# Reading a Binder Interface, Change by Change

The target is a helix-turn-helix domain protein from unclassified Pelotomaculum.

Target sequence: MPERAILKKHREKLGLTQQQVADIASINIRQYQRFESGERRISGTSFRIGAAIADILELDVHELVYNHTVEAYLKEKKEMERLKNQSEEE

Starting binder sequence: SDADEEADAEFLELLLALLALLLADDDEDSPSPETKRAFAAFVLSQYARLMNGEITVDEFINAYMRFGYDNGIQFAYVIGLKFIAERYRRARQ

Folding the sequences together gives this model.
């Protein structure tokens, strides 16, 4: 599920409007709407704003960060190392 | 112990990998290259203190999270470092 859909799902589950989330996070509603349109990502915004939105919407930050930054990189690196070691043994 | 040495090495590898991703990031919300380099240097200085037993994992996390908050470091990198540090804590238990 793309991040924009996760944001919308959690916001609607909590019964919040986009304006209410923006007000609580202390950002402009147009800035918030860029996250729900997919123009911006929570993962890429400042820690202050990202943490506020994740807290308001009760997002699973482990899934949000895990799949887009470090863990995807480390999986690819470990796979490349495994293939290299297999090749050298042959 | 060999398990402790493996945990230490993995921690450093993950830390450096995440910092490299941060330094290469050119997203519109990315802080200046100077700010990112300052953050990386700060994290590595706190890492050295952690490995020398001068601070705990929680103190390490609190220190760089405060820096990240104050300097606009992107959400994914601040949180990603927390997960790496927590992974390290569990590996050393």
């Amino acid at each position: 599920m793309p991040e924009r859909a996760i944001l919308k799902k959690h916001r609607e589950k909590l019964g919040l409007t986009q304006q209410q989330v923006a007000d609580i996070a202390s950002i402009n509603i147009r800035q918030y709407q860029r996250f729900e349109s997919g123009e911006r990502r929570i993962s890429g915004t400042s820690f202050r704003i990202g943490a506020a939105i994740a807290d308001i919407l009760e997002l699973d930050v482990h899934e949000l960060v895990y799949n887009h930054t470090v863990e995807a990189y480390l999986k690819e690196k470990k796979e490349m190392e495994r293939l290299k070691n297999q090749s050298e043994e042959e | 112990s060999d398990a402790d040495e493996e945990a230490d090495a993995e921690f450093l590898e993950l830390l450096l990998a995440l910092l490299a991703l941060l330094l290469a990031d050119d997203d519109e919300d990315s802080p200046s290259p100077e700010t990112k380099r300052a953050f990386a240097a700060f994290v590595l200085s706190q890492y050295a203190r952690l490995m020398n037993g001068e601070i705990t994992v929680d103190e390490f996390i609190n220190a760089y999270m405060r820096f990240g908050y104050d300097n606009g470091i992107q959400f994914a990198y601040v949180i990603g470092l927390k997960f790496i540090a927590e992974r390290y804590r569990r590996a050393r238990q």

Every structure here is computed, and every verdict on binding is derived from how those predicted interfaces score, so nothing has been measured in a laboratory.

## Step 1: I73L and A76L

Can I order I73L with A76L without worrying about losing predicted binding? In the starting binder, Ile73 sits in a loop and makes a backbone-to-backbone hydrogen bond with the target's Phe47. Ala76, at the start of helix 4, makes the same kind of bond with the target's Ser43 and rests against it.

Result: No, binding is predicted to drop. Both backbone bonds survive, and Leu76 adds contact with the target's Thr69. One possible reason is that a larger greasy side chain gains little beside polar Ser43 and Thr69. The starting binder remains the current lead.

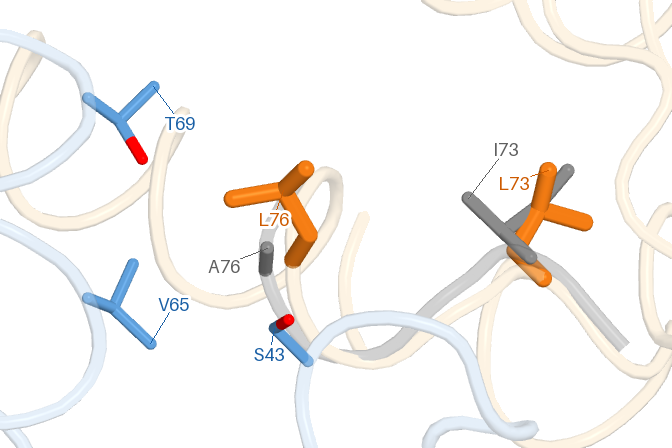
Close-up of A76L and I73L near the target's Ser43, Val65 and Thr69, with the old side chains in gray, the new ones in orange and the target's residues in blue. In every panel, a dashed line is a polar contact in that particular model; only those that persist from model to model count as bonds in the text.

## Step 2: M65F and F83D

What is the net effect on predicted binding when the current lead is altered to carry M65F and F83D? The binder's Met65, in helix 3, packs against the target's Phe47. Its Phe83, in helix 4, lies against the target's His62 and Val65.

Result: A net loss in predicted binding. The model does not settle on a trustworthy arrangement, so the new contacts cannot be read. Aspartate's negative charge probably suits nonpolar Val65 poorly, though M65F may share the blame. The lead is unchanged.

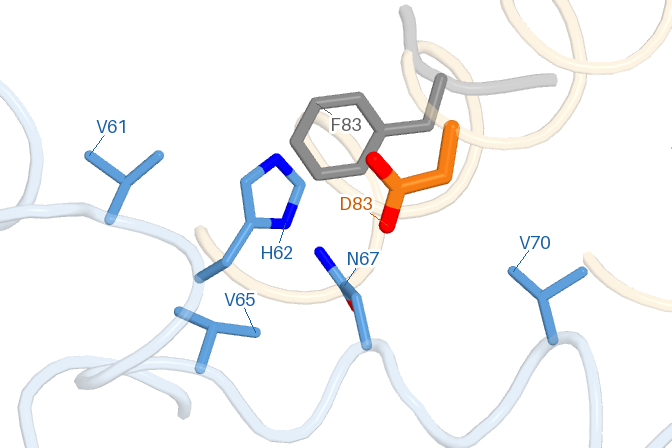
Close-up of F83D with the target's Val61, His62, Val65, Asn67 and Val70.

## Step 3: D27E, E28Q and D29N

Is the trio D27E, E28Q and D29N bad news for the binder's predicted binding? All three residues sit in the loop after helix 1. Asp27 only grazes the target's Gly44, Glu28 forms salt bridges with the target's Arg34 and Arg40, and Asp29 bridges Arg40 while touching Thr45.

Result: Neither good nor bad; predicted binding is about the same. Gln28 has no lasting contact and Asn29 merely brushes Arg40. The lost salt bridges would suggest a cost, but the binder's Glu13 gains a hydrogen bond to the target's Tyr73, which may compensate. The trio is not carried forward.

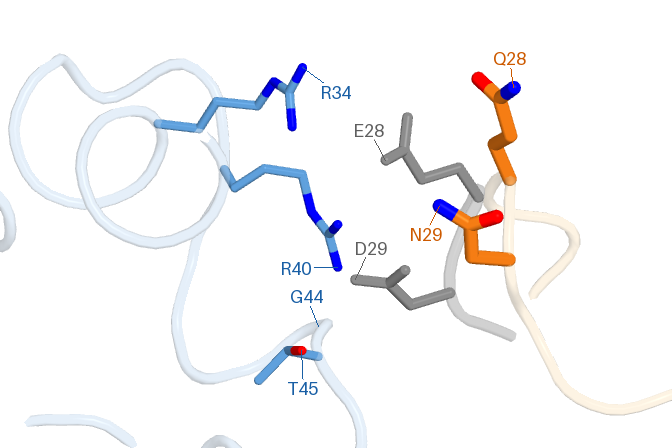
Close-up of D29N and E28Q with the target's Arg34, Arg40, Gly44 and Thr45.

## Step 4: E13D and L21D

Following E13D and L21D, how does the binder compare with the current lead in predicted binding? Both positions are in helix 1. Glu13 forms a salt bridge with the target's Lys77 but lies near the like-charged Glu81. Leu21 has no steady contact with the target.

Result: It is predicted to bind better. Asp13 keeps the bridge to Lys77, and Asp21 now touches Tyr73 and hydrogen-bonds to it. A polar residue that can bond with tyrosine plausibly does more here than an idle leucine, though the two changes are not separated. Both are carried forward in the new lead.

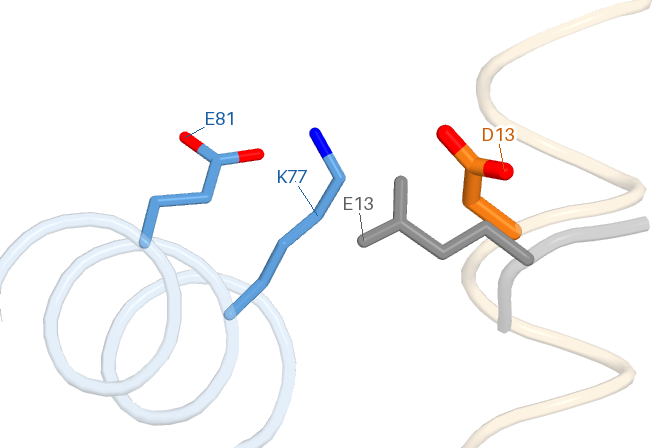
Close-up of E13D with the target's Lys77 and Glu81.

## Step 5: Y69R and Q74N

Would Y69R and Q74N help or hurt the predicted interaction with the target? The binder's Tyr69, in helix 3, packs on the target's Phe47 and Arg48. Gln74, in the loop before helix 4, rests on the target's Gly44.

Result: Hurt, and by a large predicted margin. No reliable placement emerges for the new side chains. Arginine puts a positive charge near the target's Arg48, a likely source of repulsion, but Q74N could also contribute. The lead stays as it was.

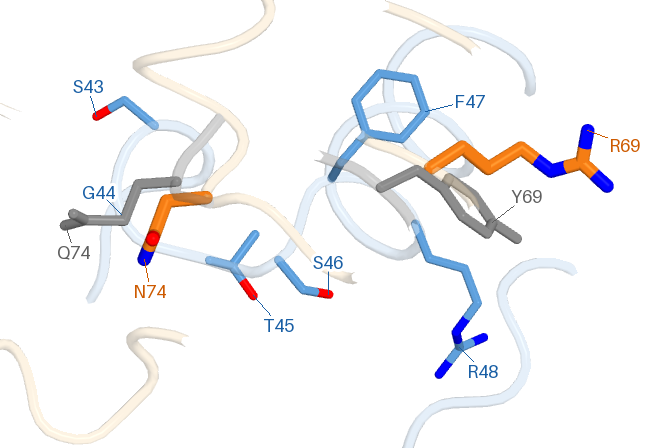
Close-up of Q74N and Y69R with the target's Ser43, Gly44, Thr45, Ser46, Phe47 and Arg48.

## Step 6: M65A and G68K

Would M65A with G68K strengthen the binder's predicted grip? Met65 packs on the target's Phe47, and Gly68, also in helix 3, just grazes the same residue.

Result: No, the grip is predicted to weaken greatly. The modelled interface is too uncertain to give new contacts. Alanine offers much less nonpolar surface to Phe47, which may matter, but the bulky, charged lysine arrives at the same time. Neither change is kept.

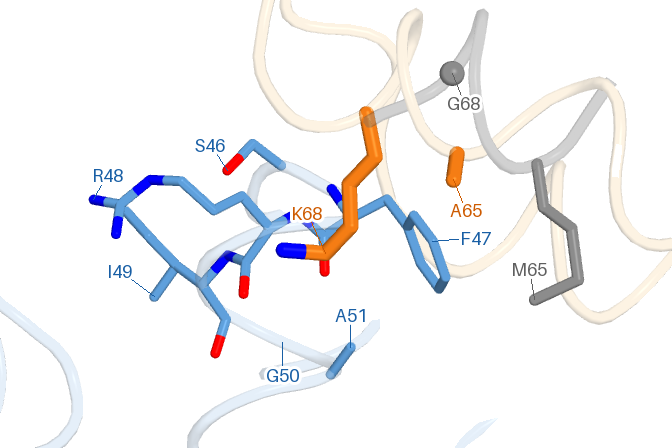
Close-up of G68K and M65A, with the variant laid onto the earlier design's pose, beside the target's Ser46, Phe47, Arg48, Ile49, Gly50 and Ala51.

## Step 7: E10K, A76M and V78T

Can I order E10K, A76M and V78T together without worrying about predicted binding? Glu10, in helix 1, lightly meets the target's Leu74. Ala76 keeps its backbone bond to Ser43 and touches Ser43, Val65 and His68. Val78, in helix 4, packs on Phe47.

Result: No, a large drop is predicted. The pose is unreliable, so contacts cannot assign the loss. Threonine is more polar than valine and may suit Phe47 less well, but three changes are tangled together. The lead holds.

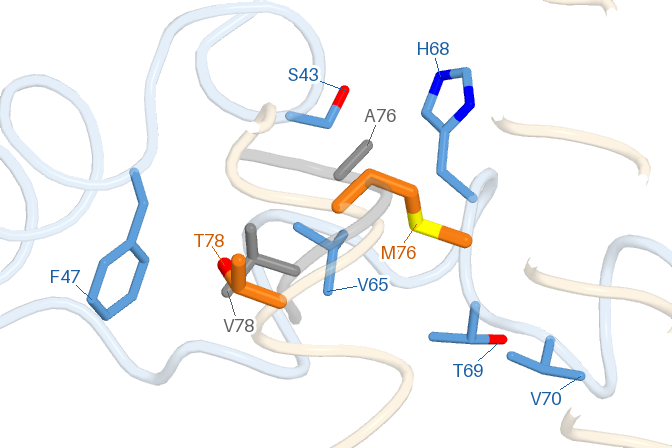
Close-up of A76M and V78T with the target's Ser43, Phe47, Val65, His68, Thr69 and Val70.

## Step 8: D29E and G72K

What is the net effect on predicted binding when the current lead takes on D29E and G72K? The binder's Asp29 bridges the target's Arg40. Gly72, in the loop between helices 3 and 4, scarcely meets the target's Ser46.

Result: A net gain in predicted binding. Glu29 keeps the salt bridge, touches Gly44 and Thr45, and hydrogen-bonds to Thr45. Glutamate's longer side chain may allow that wider reach. Lys72 makes no more contact than glycine did, so its share is unclear. Both changes join the lead.

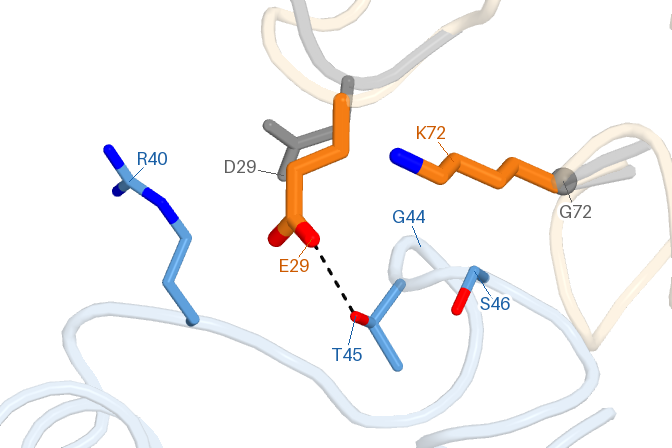
Close-up of D29E and G72K with the target's Arg40, Gly44, Thr45 and Ser46.

## Step 9: L14M, G68S and F83L

I would like to ask, if you don't mind, whether L14M, G68S and F83L are bad news for predicted binding. Leu14, in helix 1, packs on the target's Tyr73 and Leu74. Gly68 grazes Phe47, while Phe83 now touches Val61, His62, Val65 and Thr69.

Result: Yes, very bad news, according to the prediction. Met14 and Ser68 keep their predecessors' contacts, but Leu83 retains only His62. Elsewhere, Asp21 loses both its hydrogen bond and its packing with Tyr73, a plausible contributor to the loss. None of the three is kept.

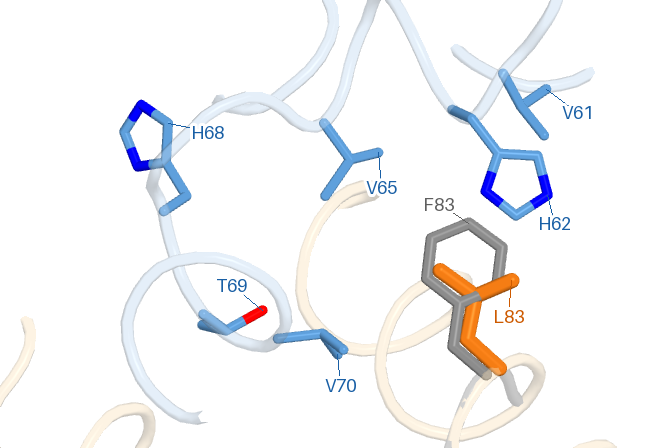
Close-up of F83L with the target's Val61, His62, Val65, His68, Thr69 and Val70.

## Step 10: E10R and E29N

Following E10R and E29N, how does the binder compare with the current lead in predicted binding? Glu10 lightly meets the target's Leu74. Glu29 bridges Arg40, packs on Gly44 and Thr45, and hydrogen-bonds to Thr45.

Result: It is predicted to bind far worse. Arg10 packs on Leu74, but Asn29 only skims Arg40. Asparagine has no charge for a salt bridge, which may be part of the story; still, D29N was tolerated within step 3's trio, so that explanation is incomplete. The lead remains.

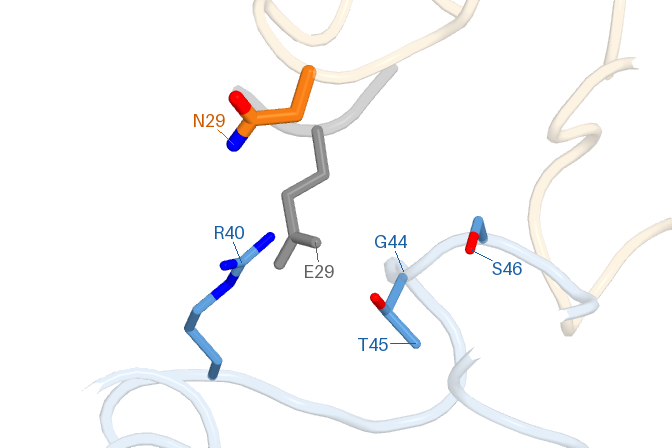
Close-up of E29N with the target's Arg40, Gly44, Thr45 and Ser46.

## Step 11: E29D and F75E

Would E29D and F75E help or hurt the predicted interaction? Glu29 has the contacts just described. Phe75, at the start of helix 4, sits among the target's Ile42, Ser43, Phe47, Gly50, Ala51, Val61, Leu64 and Val65, with a backbone-to-backbone hydrogen bond to Thr45.

Result: Hurt, with a large predicted loss. The new contacts cannot be trusted. Placing a charged glutamate in this mostly nonpolar pocket is a likely problem, although E29D changes too. The lead is untouched.

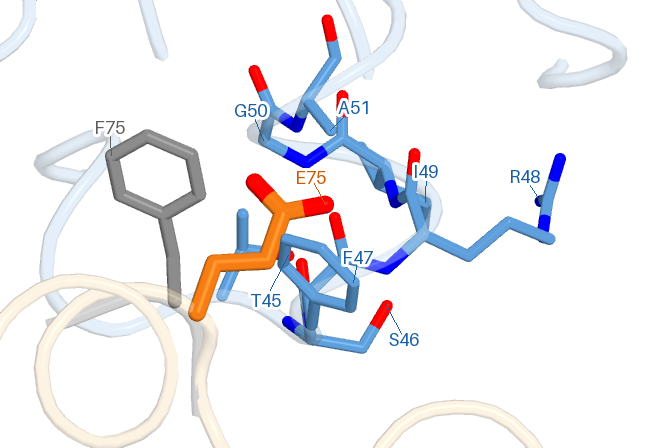
Close-up of F75E, with the variant laid onto the earlier design's pose, beside the target's Thr45, Ser46, Phe47, Arg48, Ile49, Gly50 and Ala51.

## Step 12: E29D and Q74S

Would E29D with Q74S strengthen the binder's predicted hold? Glu29 again starts with its Arg40 bridge and Thr45 bond. Gln74 packs on the target's Gly44, and its side chain hydrogen-bonds to that residue's backbone.

Result: No, the hold is predicted to weaken greatly. No dependable pose shows what replaces these contacts. Serine is shorter than glutamine and may not reach Gly44, but the step cannot separate this from E29D. Neither is carried forward.

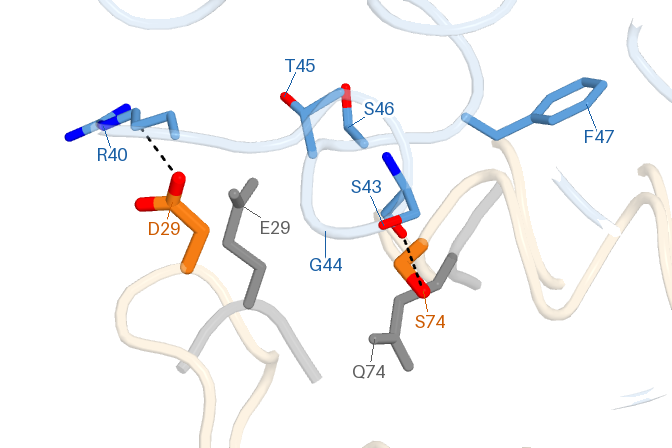
Close-up of E29D and Q74S with the target's Arg40, Ser43, Gly44, Thr45, Ser46 and Phe47.

## Step 13: A17L, A76K and F83M

Can I order A17L, A76K and F83M without worrying about losing predicted binding? Ala17, in helix 1, packs on the target's Tyr73. Ala76 bonds through its backbone to Ser43 and touches Ser43 and His68. Phe83 lies against Val61, His62, Val65 and Thr69.

Result: Yes, binding is predicted to improve. Leu17 reaches Tyr73, Glu76, Lys77 and Met80; Lys76 keeps Ala76's contacts; Met83 keeps only His62 and Thr69. Leucine's larger nonpolar surface is a plausible source of the gain, but the three changes are untested apart. All three enter the new lead.

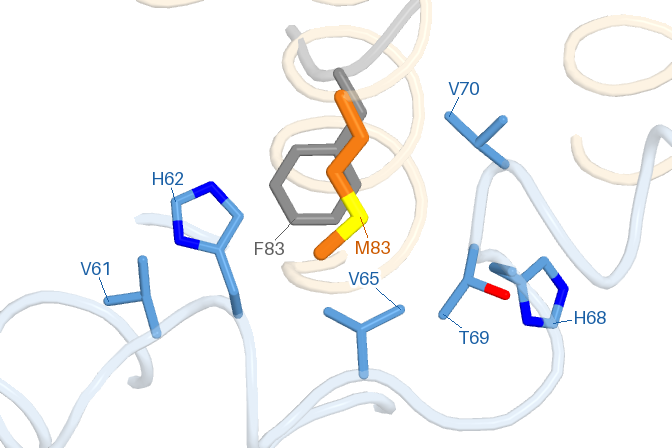
Close-up of F83M with the target's Val61, His62, Val65, His68, Thr69 and Val70.

## Step 14: L14I, D21S and Q74Y

What is the net effect on predicted binding when the current lead receives L14I, D21S and Q74Y? Leu14 packs on Tyr73 and Leu74. Asp21 bonds to and touches Tyr73, though it lies near the like-charged Glu76. Gln74 holds Gly44 as before.

Result: A large net loss in predicted binding. Ile14 keeps both contacts, Ser21 only brushes His68 and Tyr73, and Tyr74 bonds to Arg40 while touching Gly44 and Thr45. The lost hydrogen bonds to Tyr73 and Gly44 may outweigh the new one. The lead stands.

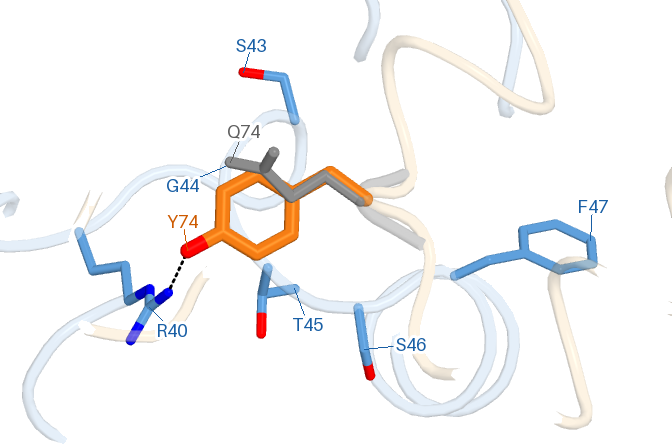
Close-up of Q74Y with the target's Arg40, Ser43, Gly44, Thr45, Ser46 and Phe47.

## Step 15: L18A and E86M

Are L18A and E86M bad news for the binder's predicted binding? Leu18, in helix 1, packs on the target's Tyr73. Glu86, in helix 4, only grazes His62.

Result: Yes, the predicted loss is large. Ala18 still touches Tyr73, while Met86 has no steady contact. Alanine's smaller nonpolar surface may weaken the packing, but the contacts alone do not account for so big a fall. Neither change is kept.

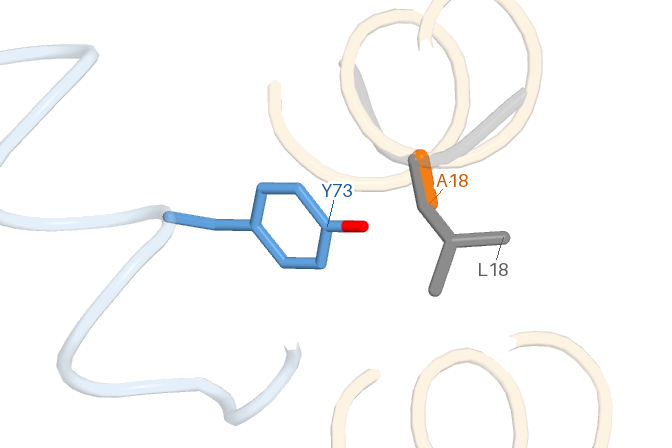
Close-up of L18A with the target's Tyr73.

## Step 16: E28Y and R87V

Following E28Y and R87V, how does the binder compare with the current lead in predicted binding? Glu28 forms a salt bridge with the target's Arg34. Arg87, in helix 4, packs on Val70.

Result: It is predicted to bind far worse. Tyr28 finds no stable partner, while Val87 still packs on Val70. Losing the charge that pairs with Arg34 may hurt, yet E28Q did no clear harm within step 3's trio, so doubt remains. The lead is unchanged.

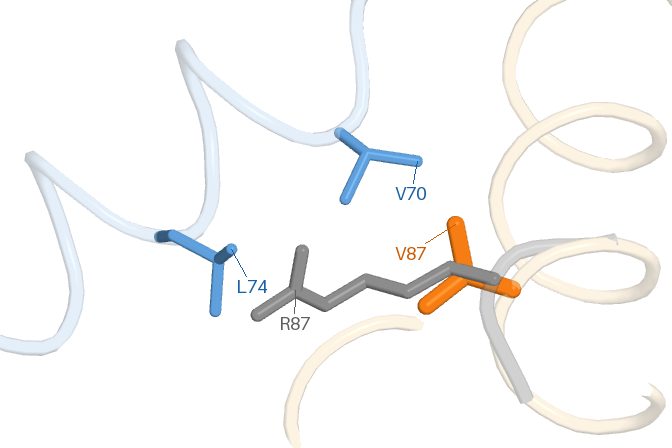
Close-up of R87V with the target's Val70 and Leu74.

## Step 17: L17N and V78K

Would L17N and V78K help or hurt the predicted interaction? Leu17 packs on the target's Tyr73, Glu76, Lys77 and Met80. Val78 packs on Phe47.

Result: Hurt, by a large predicted margin. The model gives no dependable new contacts. Both changes replace a nonpolar side chain with a polar or charged one, which plausibly weakens packing, but their shares are unknown. Leu17 and Val78 stay.

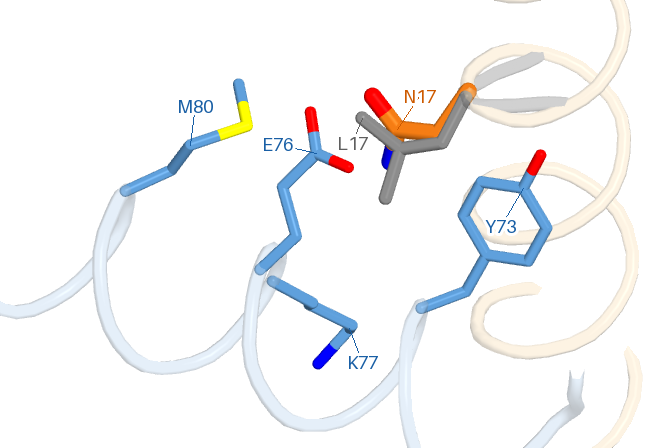
Close-up of L17N, with the variant laid onto the earlier design's pose, beside the target's Tyr73, Glu76, Lys77 and Met80.

## Step 18: F75L, I79A and R87K

Would F75L, I79A and R87K strengthen the predicted grip? Phe75 fills the pocket described in step 11. Ile79, in helix 4, packs on the target's Val61 and Val65, and Arg87 packs on Val70.

Result: No, the grip is predicted to weaken greatly. Leu75 keeps its backbone bond but loses Ala51 and Leu64, Ala79 loses Val61, and Lys87 has no steady contact. Smaller nonpolar side chains at 75 and 79 probably fill the pocket less well. None is adopted.

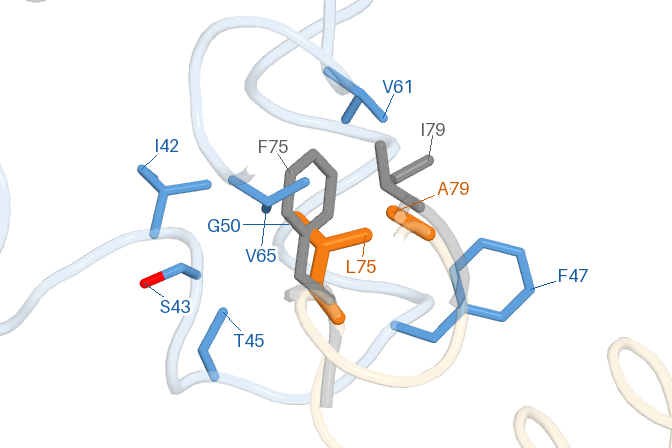
Close-up of F75L and I79A with the target's Ile42, Ser43, Thr45, Phe47, Gly50, Val61 and Val65.

## Step 19: E29S and R87I

Can I order E29S and R87I without worrying about predicted binding? Glu29 bridges and packs on Arg40, and also touches and hydrogen-bonds to Thr45. Arg87 packs on Val70.

Result: No, a large drop is predicted. Ser29 only skims Gly44 and Thr45, and Ile87 barely meets Val70 and Leu74. Serine is short and uncharged, so it cannot replace the Arg40 bridge, though R87I may also contribute. The lead does not change.

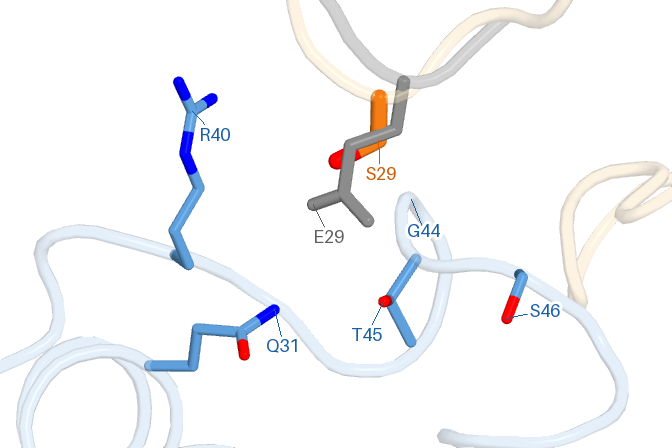
Close-up of E29S with the target's Gln31, Arg40, Gly44, Thr45 and Ser46.

## The final design

The best design is the lead set in step 13. It carries E13D, A17L, L21D, D29E, G72K, A76K and F83M, and is predicted to bind far better than the starting binder.

Final binder sequence: SDADEEADAEFLDLLLLLLADLLADDDEESPSPETKRAFAAFVLSQYARLMNGEITVDEFINAYMRFGYDNKIQFKYVIGLKMIAERYRRARQ

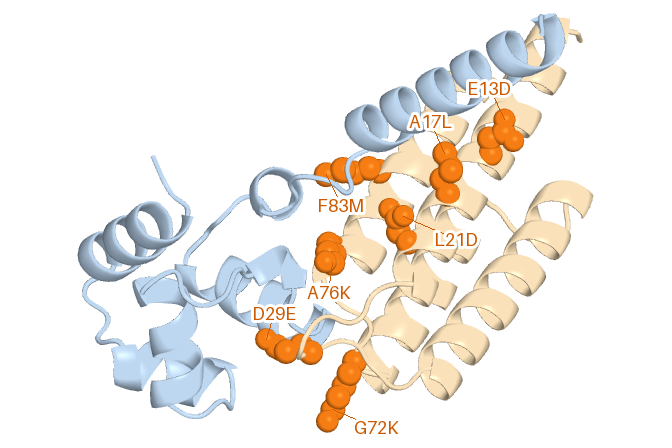
The whole final complex, with the target in pale blue, the binder in pale orange and the side chains that differ from the start as orange spheres.

## What this target wants from a binder

The predictions favor a nonpolar core from helix 4. Phe75 fills the pocket around the target's Phe47, Gly50 and Val65, helped by Ile79 and Val78, with Met65 and Tyr69 from helix 3 against Phe47. Polar, charged or smaller replacements here all appear in losing steps, as does the larger M65F, though always alongside other changes.

Along helix 1, the predictions favor leucines at 14, 17 and 18 against Tyr73, with aspartates at 13 and 21 to meet Lys77 and Tyr73. Asp21 also lies near the target's Glu76, so its position is a compromise.

In the loops, they favor glutamate at 29, facing Arg40 and Thr45, and glutamine at 74, holding Gly44. Every replacement of Glu29 or Gln74 falls in a losing step, but none was tested alone. Glu28 pairs with Arg34, yet step 3 leaves the value of that charge uncertain.

At 76, lysine appears in a winning set, and leucine and methionine in losing ones. At 83, methionine appears in a winning set, and aspartate and leucine in losing ones. These are leads for single-change tests, not settled rules. The safest course the predictions suggest is to keep the pocket nonpolar, keep negative charge facing Arg40 and Lys77, and avoid trimming side chains that already pack well.